# Side-chain replacements in a nanobody against a cupin type-2 domain-containing protein

Target, a cupin type-2 domain-containing protein from unclassified Candidatus Latescibacteria: MRTEGLEANVHLTHIVHSKLHNHKRSAEIYYIVEGSGKIVLGDRTFGICTGSLIYIPKEVPHRGYGDFKALIVCIPRVDSQDEFVVEEAQRE

Starting nanobody, numbered sequentially along the chain: QVQLVESGGGLVQAGGSLRLSCAASGRLSSNYNMAWFRQAPGKEREFVAAVDRNGNADYADSVKGRFTISRDNAKNTVFLQMNSLKPEDTAVYYCAAYWSPGGLIGGYREPYWGQGTQVTVSS

In silico complex, binder last:
């Protein structure tokens, strides 16, 4: 109910692995409810655990892997048409 | 109830190859993605490779070009072909099956983890 006027998605998911992707119109917030793993944001990798709060700006490529439960908020609301898988470019 | 059972681990010399298998017992929906993780003594469990239900694969940088993940959906089995093995690949390898729903409605599911198989790469 709190998200109706704000056009945000809110969902709970259990992440083991996600592909590198970005969103052109939405930022994301992950709150780690339980577990641990890694989040890749752009070209940096961060360790995460229960209680971690991660802000992912729009257009920033990101992926997660590990064994963690995350509450994910997408602002404004994201749909499948705003999720773009990013091919990993050569690093050199 | 689903149980994952890994096999194919063992001792191998550096530069050698091993093929790991992971079979799901019980009914595992074809919508599950499958992955391999590994854990060396004193280290955190780390991601190795994943394959979605359509066969699209992803790899950790440390194994890219040396390892290949594949799956047989008819047998609910995932494989990890490990070539050009290094002592740094020594670990217990765990199979995982996981669900990635887009929302909270009826789709949240805990992942399954296997008990692991030991891979030891001697120099």

All structures and binding changes described here were computed predictions, not measurements.

## 1. Ala50→Tyr/Asp52→Trp/Tyr108→Ile

This candidate was predicted to bind far less tightly than the starting design, which served as the baseline. In the binder's CDR2, Ala50 had rested against target His17, and Asp52 had grazed target Lys19. In CDR3, Tyr108 had covered target Leu12, Thr13, His14 and Lys69 and hydrogen-bonded to His14. The candidate could not be placed reliably on the target. Crowding in CDR2 and loss of the tyrosine's contacts were both plausible causes.

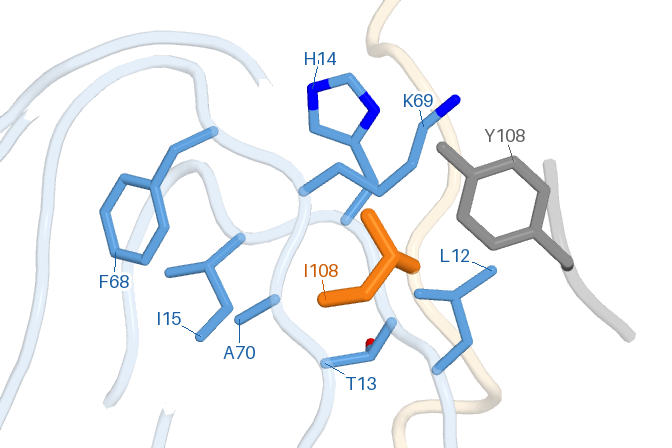
Tyr108→Ile on the earlier pose, with the old side chain gray, the new one orange and target residues, including Leu12, His14 and Lys69, blue. Here and below, any dashes link polar atoms that lie close in one sampled model; the description keeps to bonds found in a majority of the models.

## 2. Arg109→Glu

This replacement seemed to leave predicted affinity lower than the baseline's. Arg109 in CDR3 had only brushed target His14, and the candidate gave no dependable pose, so the contacts did not explain the cost of reversing this charge.

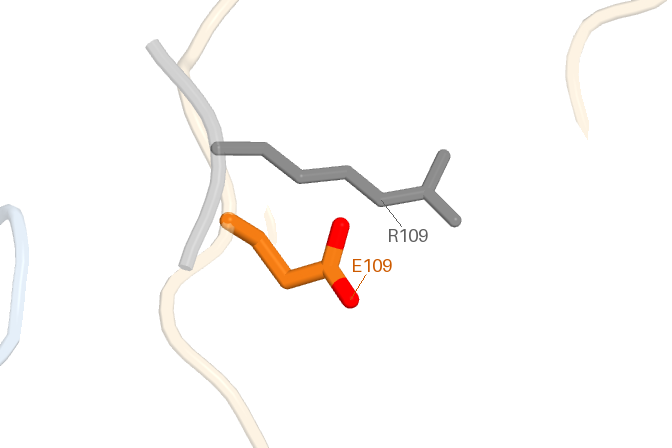
Arg109→Glu, with no target residue near enough to be drawn.

## 3. Asp58→Met

The affinity prediction was a large decline from the baseline. Asp58 in CDR2 had touched and hydrogen-bonded to target His17 and formed a salt bridge with target Arg63. No trustworthy complex emerged, but the neutral, flexible methionine presumably gave up those polar bonds without compensating for them.

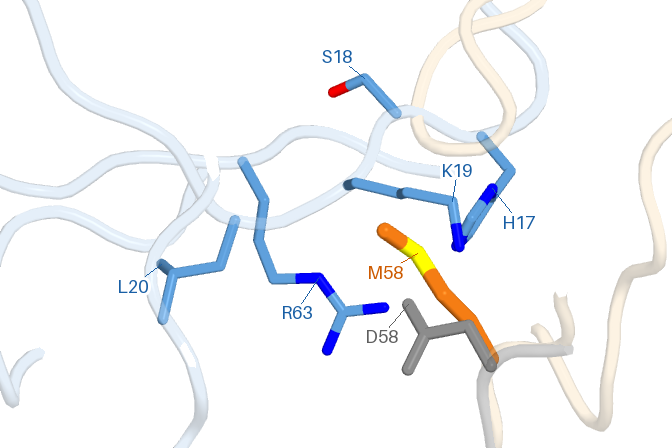
Asp58→Met on the earlier pose, near target His17, Lys19 and Arg63.

## 4. Tyr59→Phe/Tyr98→Arg/Ser100→Gly

These replacements were predicted to impair binding severely. In the binder, Tyr59 had lacked a steady partner and Ser100 had scarcely reached target His17, whereas Tyr98 in CDR3 had lain against target Val16 and His17 and hydrogen-bonded to the latter. Exchanging that ring for a charged chain was the likeliest cause, although the change was not isolated and the new pose was uncertain.

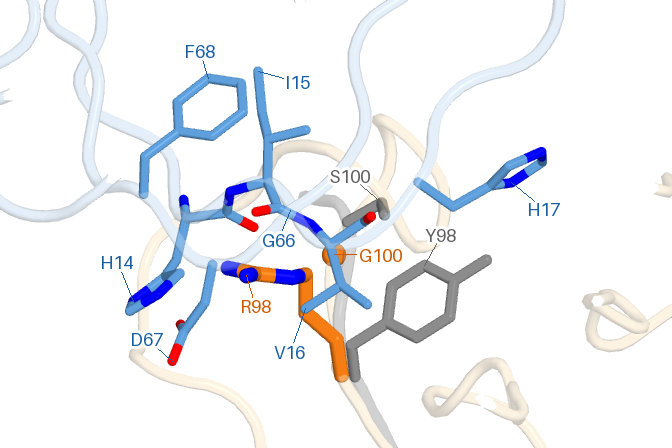
Tyr98→Arg/Ser100→Gly on the earlier pose, near target Val16 and His17.

## 5. Asp58→Lys/Tyr108→Ile/Glu110→Lys

With these replacements, affinity was expected to fall sharply. Binder Asp58 and Glu110 had formed salt bridges with target Arg63 and Lys69, respectively, and binder Tyr108 and Glu110 had both hydrogen-bonded to target His14. The candidate's placement was unresolved, but in the old pose both lysines would have faced positive charges, suggesting repulsion in addition to lost bonds.

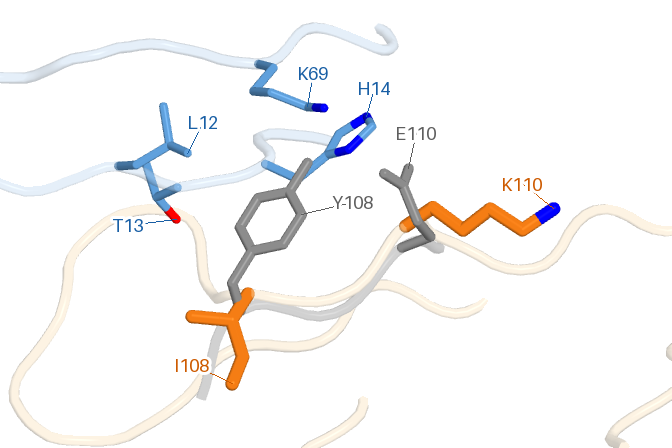
Tyr108→Ile/Glu110→Lys on the earlier pose, beside target Leu12, Thr13, His14 and Lys69.

## 6. Asn56→Leu/Ser100→Gly/Pro101→Ala/Leu104→Trp

Taken together, these replacements gave a candidate predicted to bind more tightly than the baseline. In CDR3, Leu104 had only skimmed target His11, whereas Trp104 lay against target Asn9, His11 and Val78 and made a backbone hydrogen bond to His11. In CDR2, Leu56 settled against target Lys19, which the asparagine had hardly touched. Binder positions 100 and 101 lost their faint contacts with target His17 and Thr13.

The broad indole ring probably covered surface that leucine could not reach, although its contribution was not isolated. All four replacements entered the baseline.

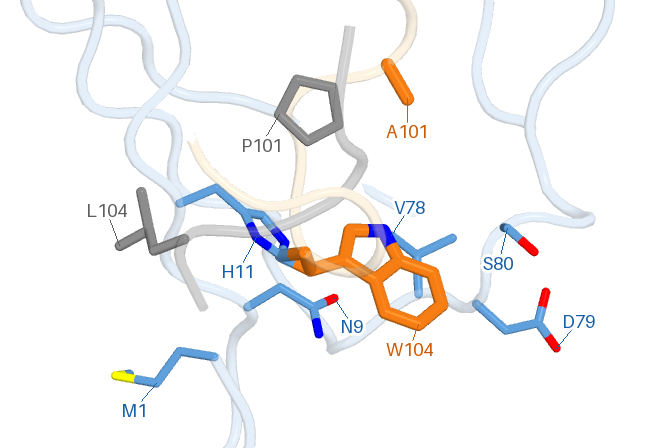
Leu104→Trp/Pro101→Ala, with the old binder laid onto the new pose, near target Asn9, His11 and Val78.

## 7. Asp58→Glu/Tyr98→Phe/Gly102→Tyr

This set appeared to leave computed affinity far lower, and no reliable pose was found. Glutamate kept the charge of binder Asp58, but its extra length may have disturbed the bonds to target His17 and Arg63. Phenylalanine lacked the hydroxyl that binder Tyr98 could offer target His17. Gly102 in CDR3 had made a backbone hydrogen bond to target Thr13, which a bulky residue might have disrupted.

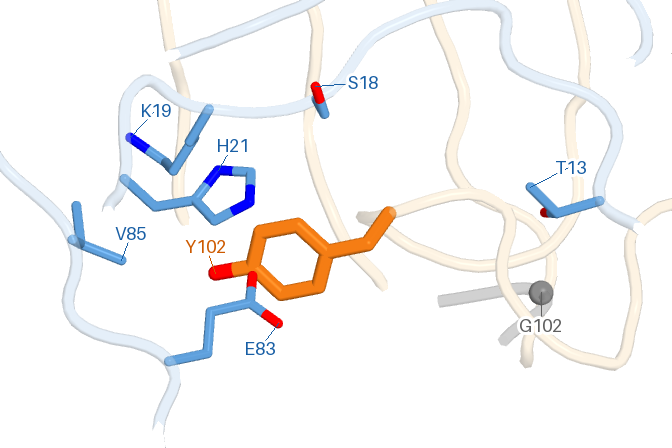
Gly102→Tyr on the earlier pose, near target Thr13, His21 and Glu83.

## 8. Asp52→Tyr/Ala57→Leu/Asp58→Phe

The affinity prediction was an improvement over the baseline. In CDR2, neither Asp52 nor Ala57 had held a steady contact. Tyr52 now pressed against target His17 and Lys19 and hydrogen-bonded to both the side chain and backbone of His17. Leu57 lay along target Gln90, Arg91 and Glu92, pairing backbone to backbone with Gln90. Phe58 gave up the aspartate's polar bonds but contacted target His17, Lys19, Glu87 and Ala89.

The neighbors adjusted too. Binder Asn54 and Gly55 gained backbone hydrogen bonds to target Arg91 and Glu92, respectively, and binder Leu56 moved from target Lys19 to Arg91. Target His17 lost its contact with binder Ala50 and its hydrogen bond to binder Tyr98. Broader packing and a hold on the target's C-terminal tail apparently outweighed the losses. All three replacements were carried forward.

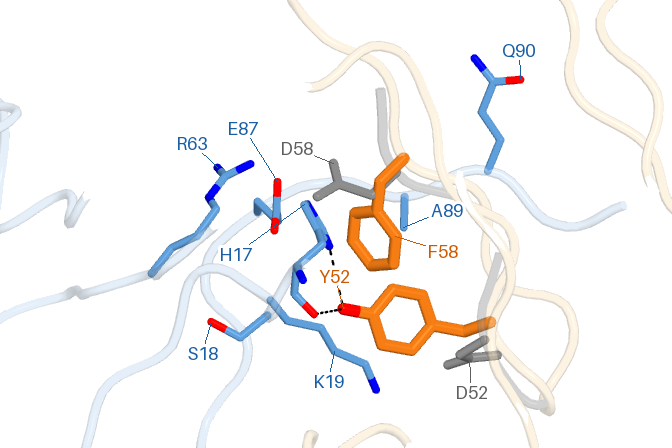
Asp58→Phe/Asp52→Tyr among target His17, Lys19, Arg63, Glu87 and Ala89.

## 9. Asn54→Asp

This replacement was predicted to improve binding. Asp54 in CDR2 kept the backbone hydrogen bond to target Arg91 and added a salt bridge with target Lys19. Binder Tyr52 also gained a hydrogen bond to the backbone of target Ser18, and binder Trp104 reached target Asp79 and Ser80. Because asparagine and aspartate are nearly the same size, the complementary charge was the likely benefit. Asp54 joined the baseline.

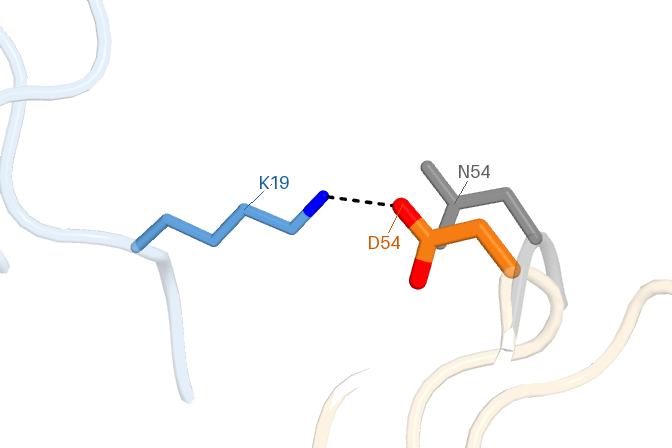
Asn54→Asp beside target Lys19.

## 10. Tyr52→Asp/Trp104→Leu/Ile105→Thr

With this combination, affinity was expected to decrease greatly. Two binder positions reverted to their starting residues, removing the Tyr52 ring from target His17 and Lys19 and the Trp104 ring from target Asn9, His23, Val78, Asp79, Ser80 and Glu83. Binder Ile105 had made no lasting contact. Loss of the rings was therefore the simplest explanation, though no credible pose was available to confirm it.

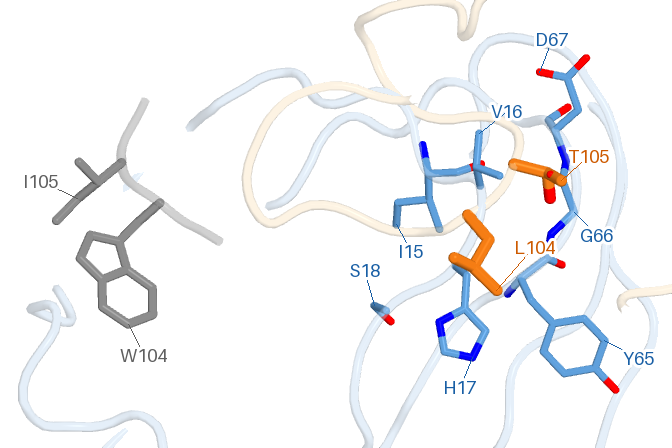
Trp104→Leu/Ile105→Thr on the earlier pose, with target Val16, His17 and Tyr65.

## 11. Gly55→His/Leu57→Tyr/Tyr98→Met/Glu110→Thr

As a whole, this candidate was modelled as binding far less tightly than the baseline. In CDR2, Gly55 and Leu57 had paired with the backbone of target Glu92 and Gln90. In CDR3, Tyr98 had covered target Val16 and His17, and Glu110 had bonded to target His14 and Lys69. With both loops altered and the pose undetermined, no single replacement could be blamed.

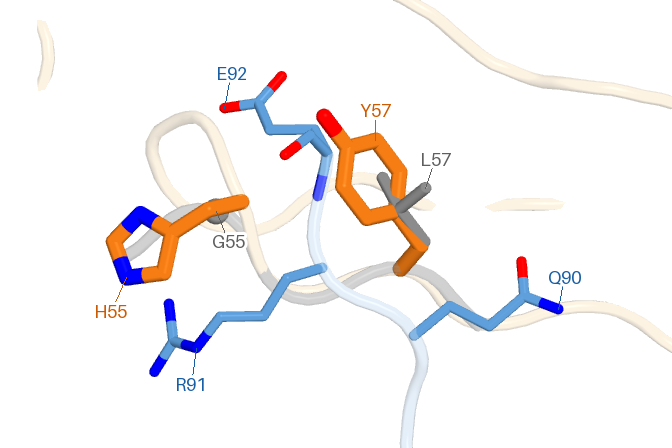
Leu57→Tyr/Gly55→His on the earlier pose, along target Gln90, Arg91 and Glu92.

## 12. Phe58→Gly

This replacement seemed to leave predicted affinity much lower. Binder Phe58 had touched target His17, Lys19, Glu87 and Ala89, whereas glycine held no steady contact, and the pose shifted. Binder Glu44 lost its salt bridge with target Lys38, Tyr52 its bond to the backbone of target His17, and Trp104 its backbone bond to target His11. A new hydrogen bond from binder Tyr98 to the backbone of target His17 did not compensate. The ring thus appeared to steady contacts well beyond its own.

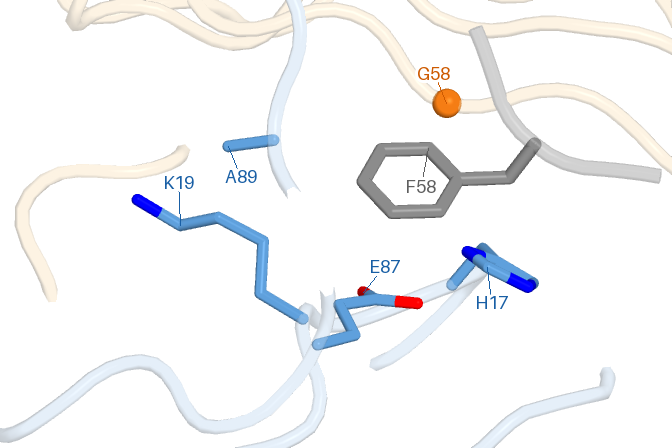
Phe58→Gly among target His17, Lys19, Glu87 and Ala89.

## 13. Asp54→Arg/Leu57→Tyr/Phe58→Leu/Pro111→Val

The computed affinity showed a steep decline from the baseline, with no convincing complex. Arginine put a positive charge where binder Asp54 had paired with target Lys19. The other replacements reshaped binder surfaces that had met the target: Leu57 along the tail, Phe58 at target His17 and Ala89, and Pro111 at target His14 and Val16. Repulsion and poorer fit could both have contributed.

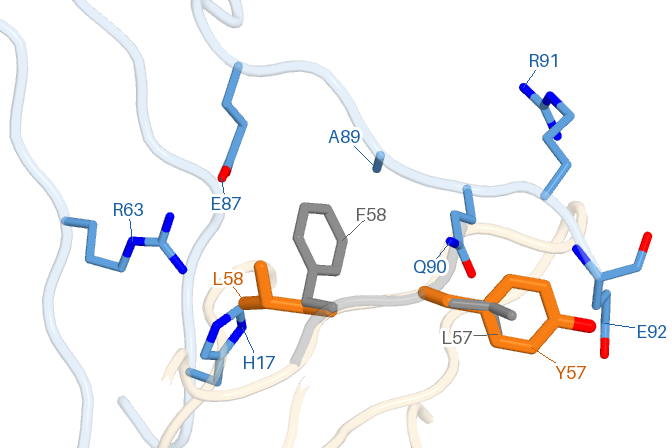
Phe58→Leu/Leu57→Tyr on the earlier pose, near target His17, Glu87, Ala89 and Gln90.

## 14. Gly102→Arg

This replacement made essentially no difference to predicted binding. Gly102 in CDR3 had only grazed target Glu83, whereas arginine formed salt bridges with target Glu28 and Glu83 and leaned on target His11. Binder Trp104 gained packing against His11 but lost its backbone bond there and its contacts with target Asp79 and Ser80. Gains and losses may have cancelled, and the baseline kept glycine.

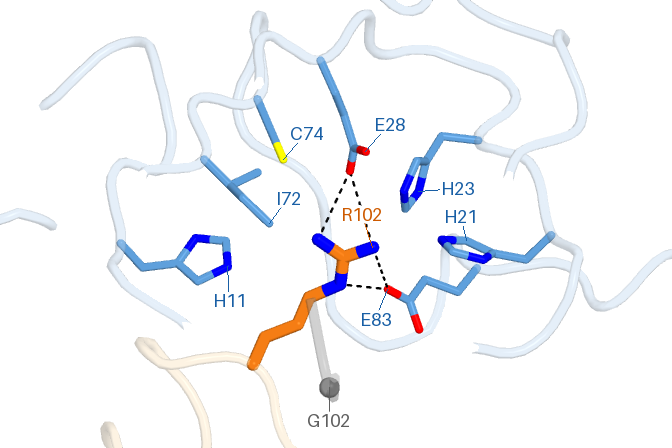
Gly102→Arg near target His11, Glu28 and Glu83.

## 15. Tyr52→Phe/Asp54→Thr/Gly103→Phe/Glu110→Thr

With these replacements, a large decrease in affinity was predicted. The binder lost the Tyr52 hydroxyl near target His17 and Ser18, along with the carboxylates that had paired with target Lys19 and Lys69. Phenylalanine also added bulk at binder Gly103, whose backbone had bonded to target His11. Any of these might have mattered, and the pose was too uncertain to distinguish them.

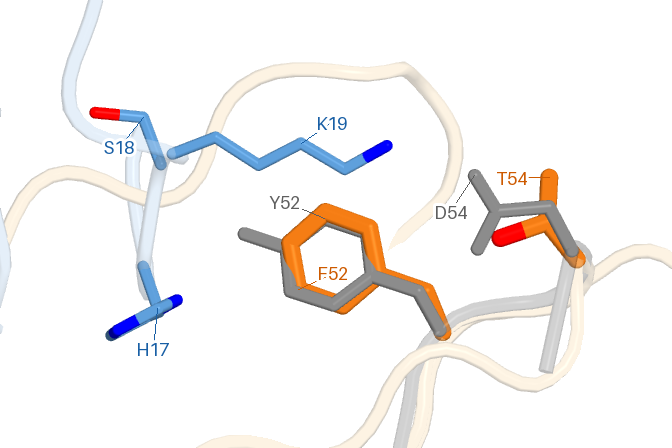
Tyr52→Phe/Asp54→Thr on the earlier pose, beside target His17, Ser18 and Lys19.

## 16. Tyr52→Thr/Leu56→Ser/Gly103→Gln

This candidate was expected to bind much less tightly than the baseline, and it found no well-defined pose. Threonine was probably too short to reproduce the contacts of binder Tyr52 with target His17, Ser18 and Lys19. Serine offered less surface than binder Leu56 had to target Ala89 and Arg91, and glutamine at 103 may have constrained the binder backbone beside target His11.

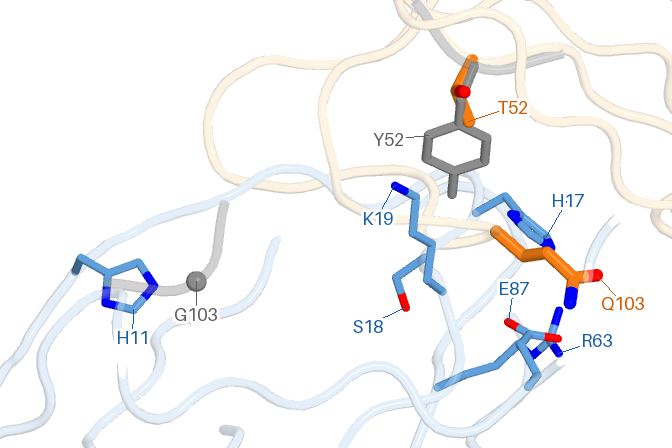
Tyr52→Thr/Gly103→Gln on the earlier pose, with target His11, His17, Ser18 and Lys19.

## 17. Leu57→Tyr/Trp104→Val/Tyr108→Leu

These replacements appeared to leave modelled affinity lower, and the pose shifted. Binder Tyr57 only brushed target Gln90, and Gly55 lost its bond to target Glu92. Binder Val104 touched target Met1 in place of the tryptophan's broad patch, while Leu108 kept the tyrosine's packing partners but lost the hydrogen bond to target His14. A new backbone pairing between binder Gly103 and target Leu12 apparently could not offset these losses.

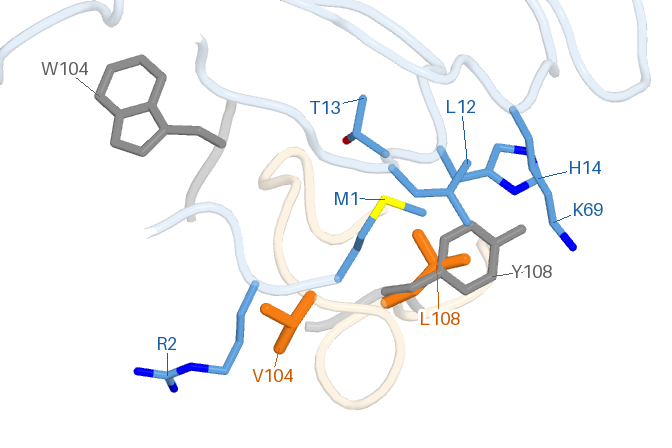
Trp104→Val/Tyr108→Leu, with the old binder laid onto the new pose, near target Met1, Leu12, His14 and Lys69.

## What the predictions favored

Candidate 9 was the best design overall, carrying Asp52→Tyr/Asn54→Asp/Asn56→Leu/Ala57→Leu/Asp58→Phe/Ser100→Gly/Pro101→Ala/Leu104→Trp. It was predicted to bind far better than the start, with moderate confidence in its modelled interface.

Final nanobody: QVQLVESGGGLVQAGGSLRLSCAASGRLSSNYNMAWFRQAPGKEREFVAAVYRDGLLFYADSVKGRFTISRDNAKNTVFLQMNSLKPEDTAVYYCAAYWGAGGWIGGYREPYWGQGTQVTVSS

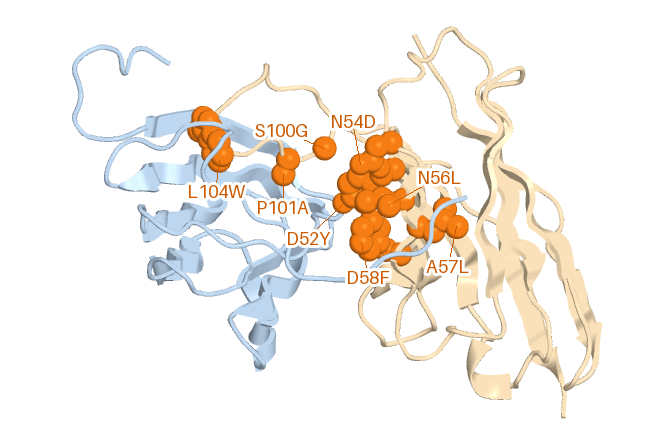
The final complex, with the target pale blue, the binder pale orange and side chains that differ from the start as orange spheres.

In CDR2, the predictions favored aromatic rings around target His17 and Lys19, with a hydrogen-bonding tyrosine at 52 and phenylalanine at 58. They also favored a carboxylate at 54 facing target Lys19, and glycine at 55 followed by two leucines along the target's tail. Single replacements directly supported Asp54 and Phe58, while the other preferences came from combinations.

In CDR3, they favored glycine at 103, a broad ring at 104 near target Asn9 and Val78, and retention of Tyr98, Tyr108, Glu110 and Pro111 against target His14, Val16, His17 and Lys69. The binder's framework residues Phe37, Glu44, Phe47 and Trp113 also made contacts but were never varied.

The predictions disfavored stripping the ring from binder position 58 or placing glutamate at 109, as well as combinations that shrank the interface aromatics, put tyrosine at 57, or removed or reversed the charges at 54 and 110. Added salt bridges at 102, accompanied by lost neighboring contacts, brought no predicted advantage.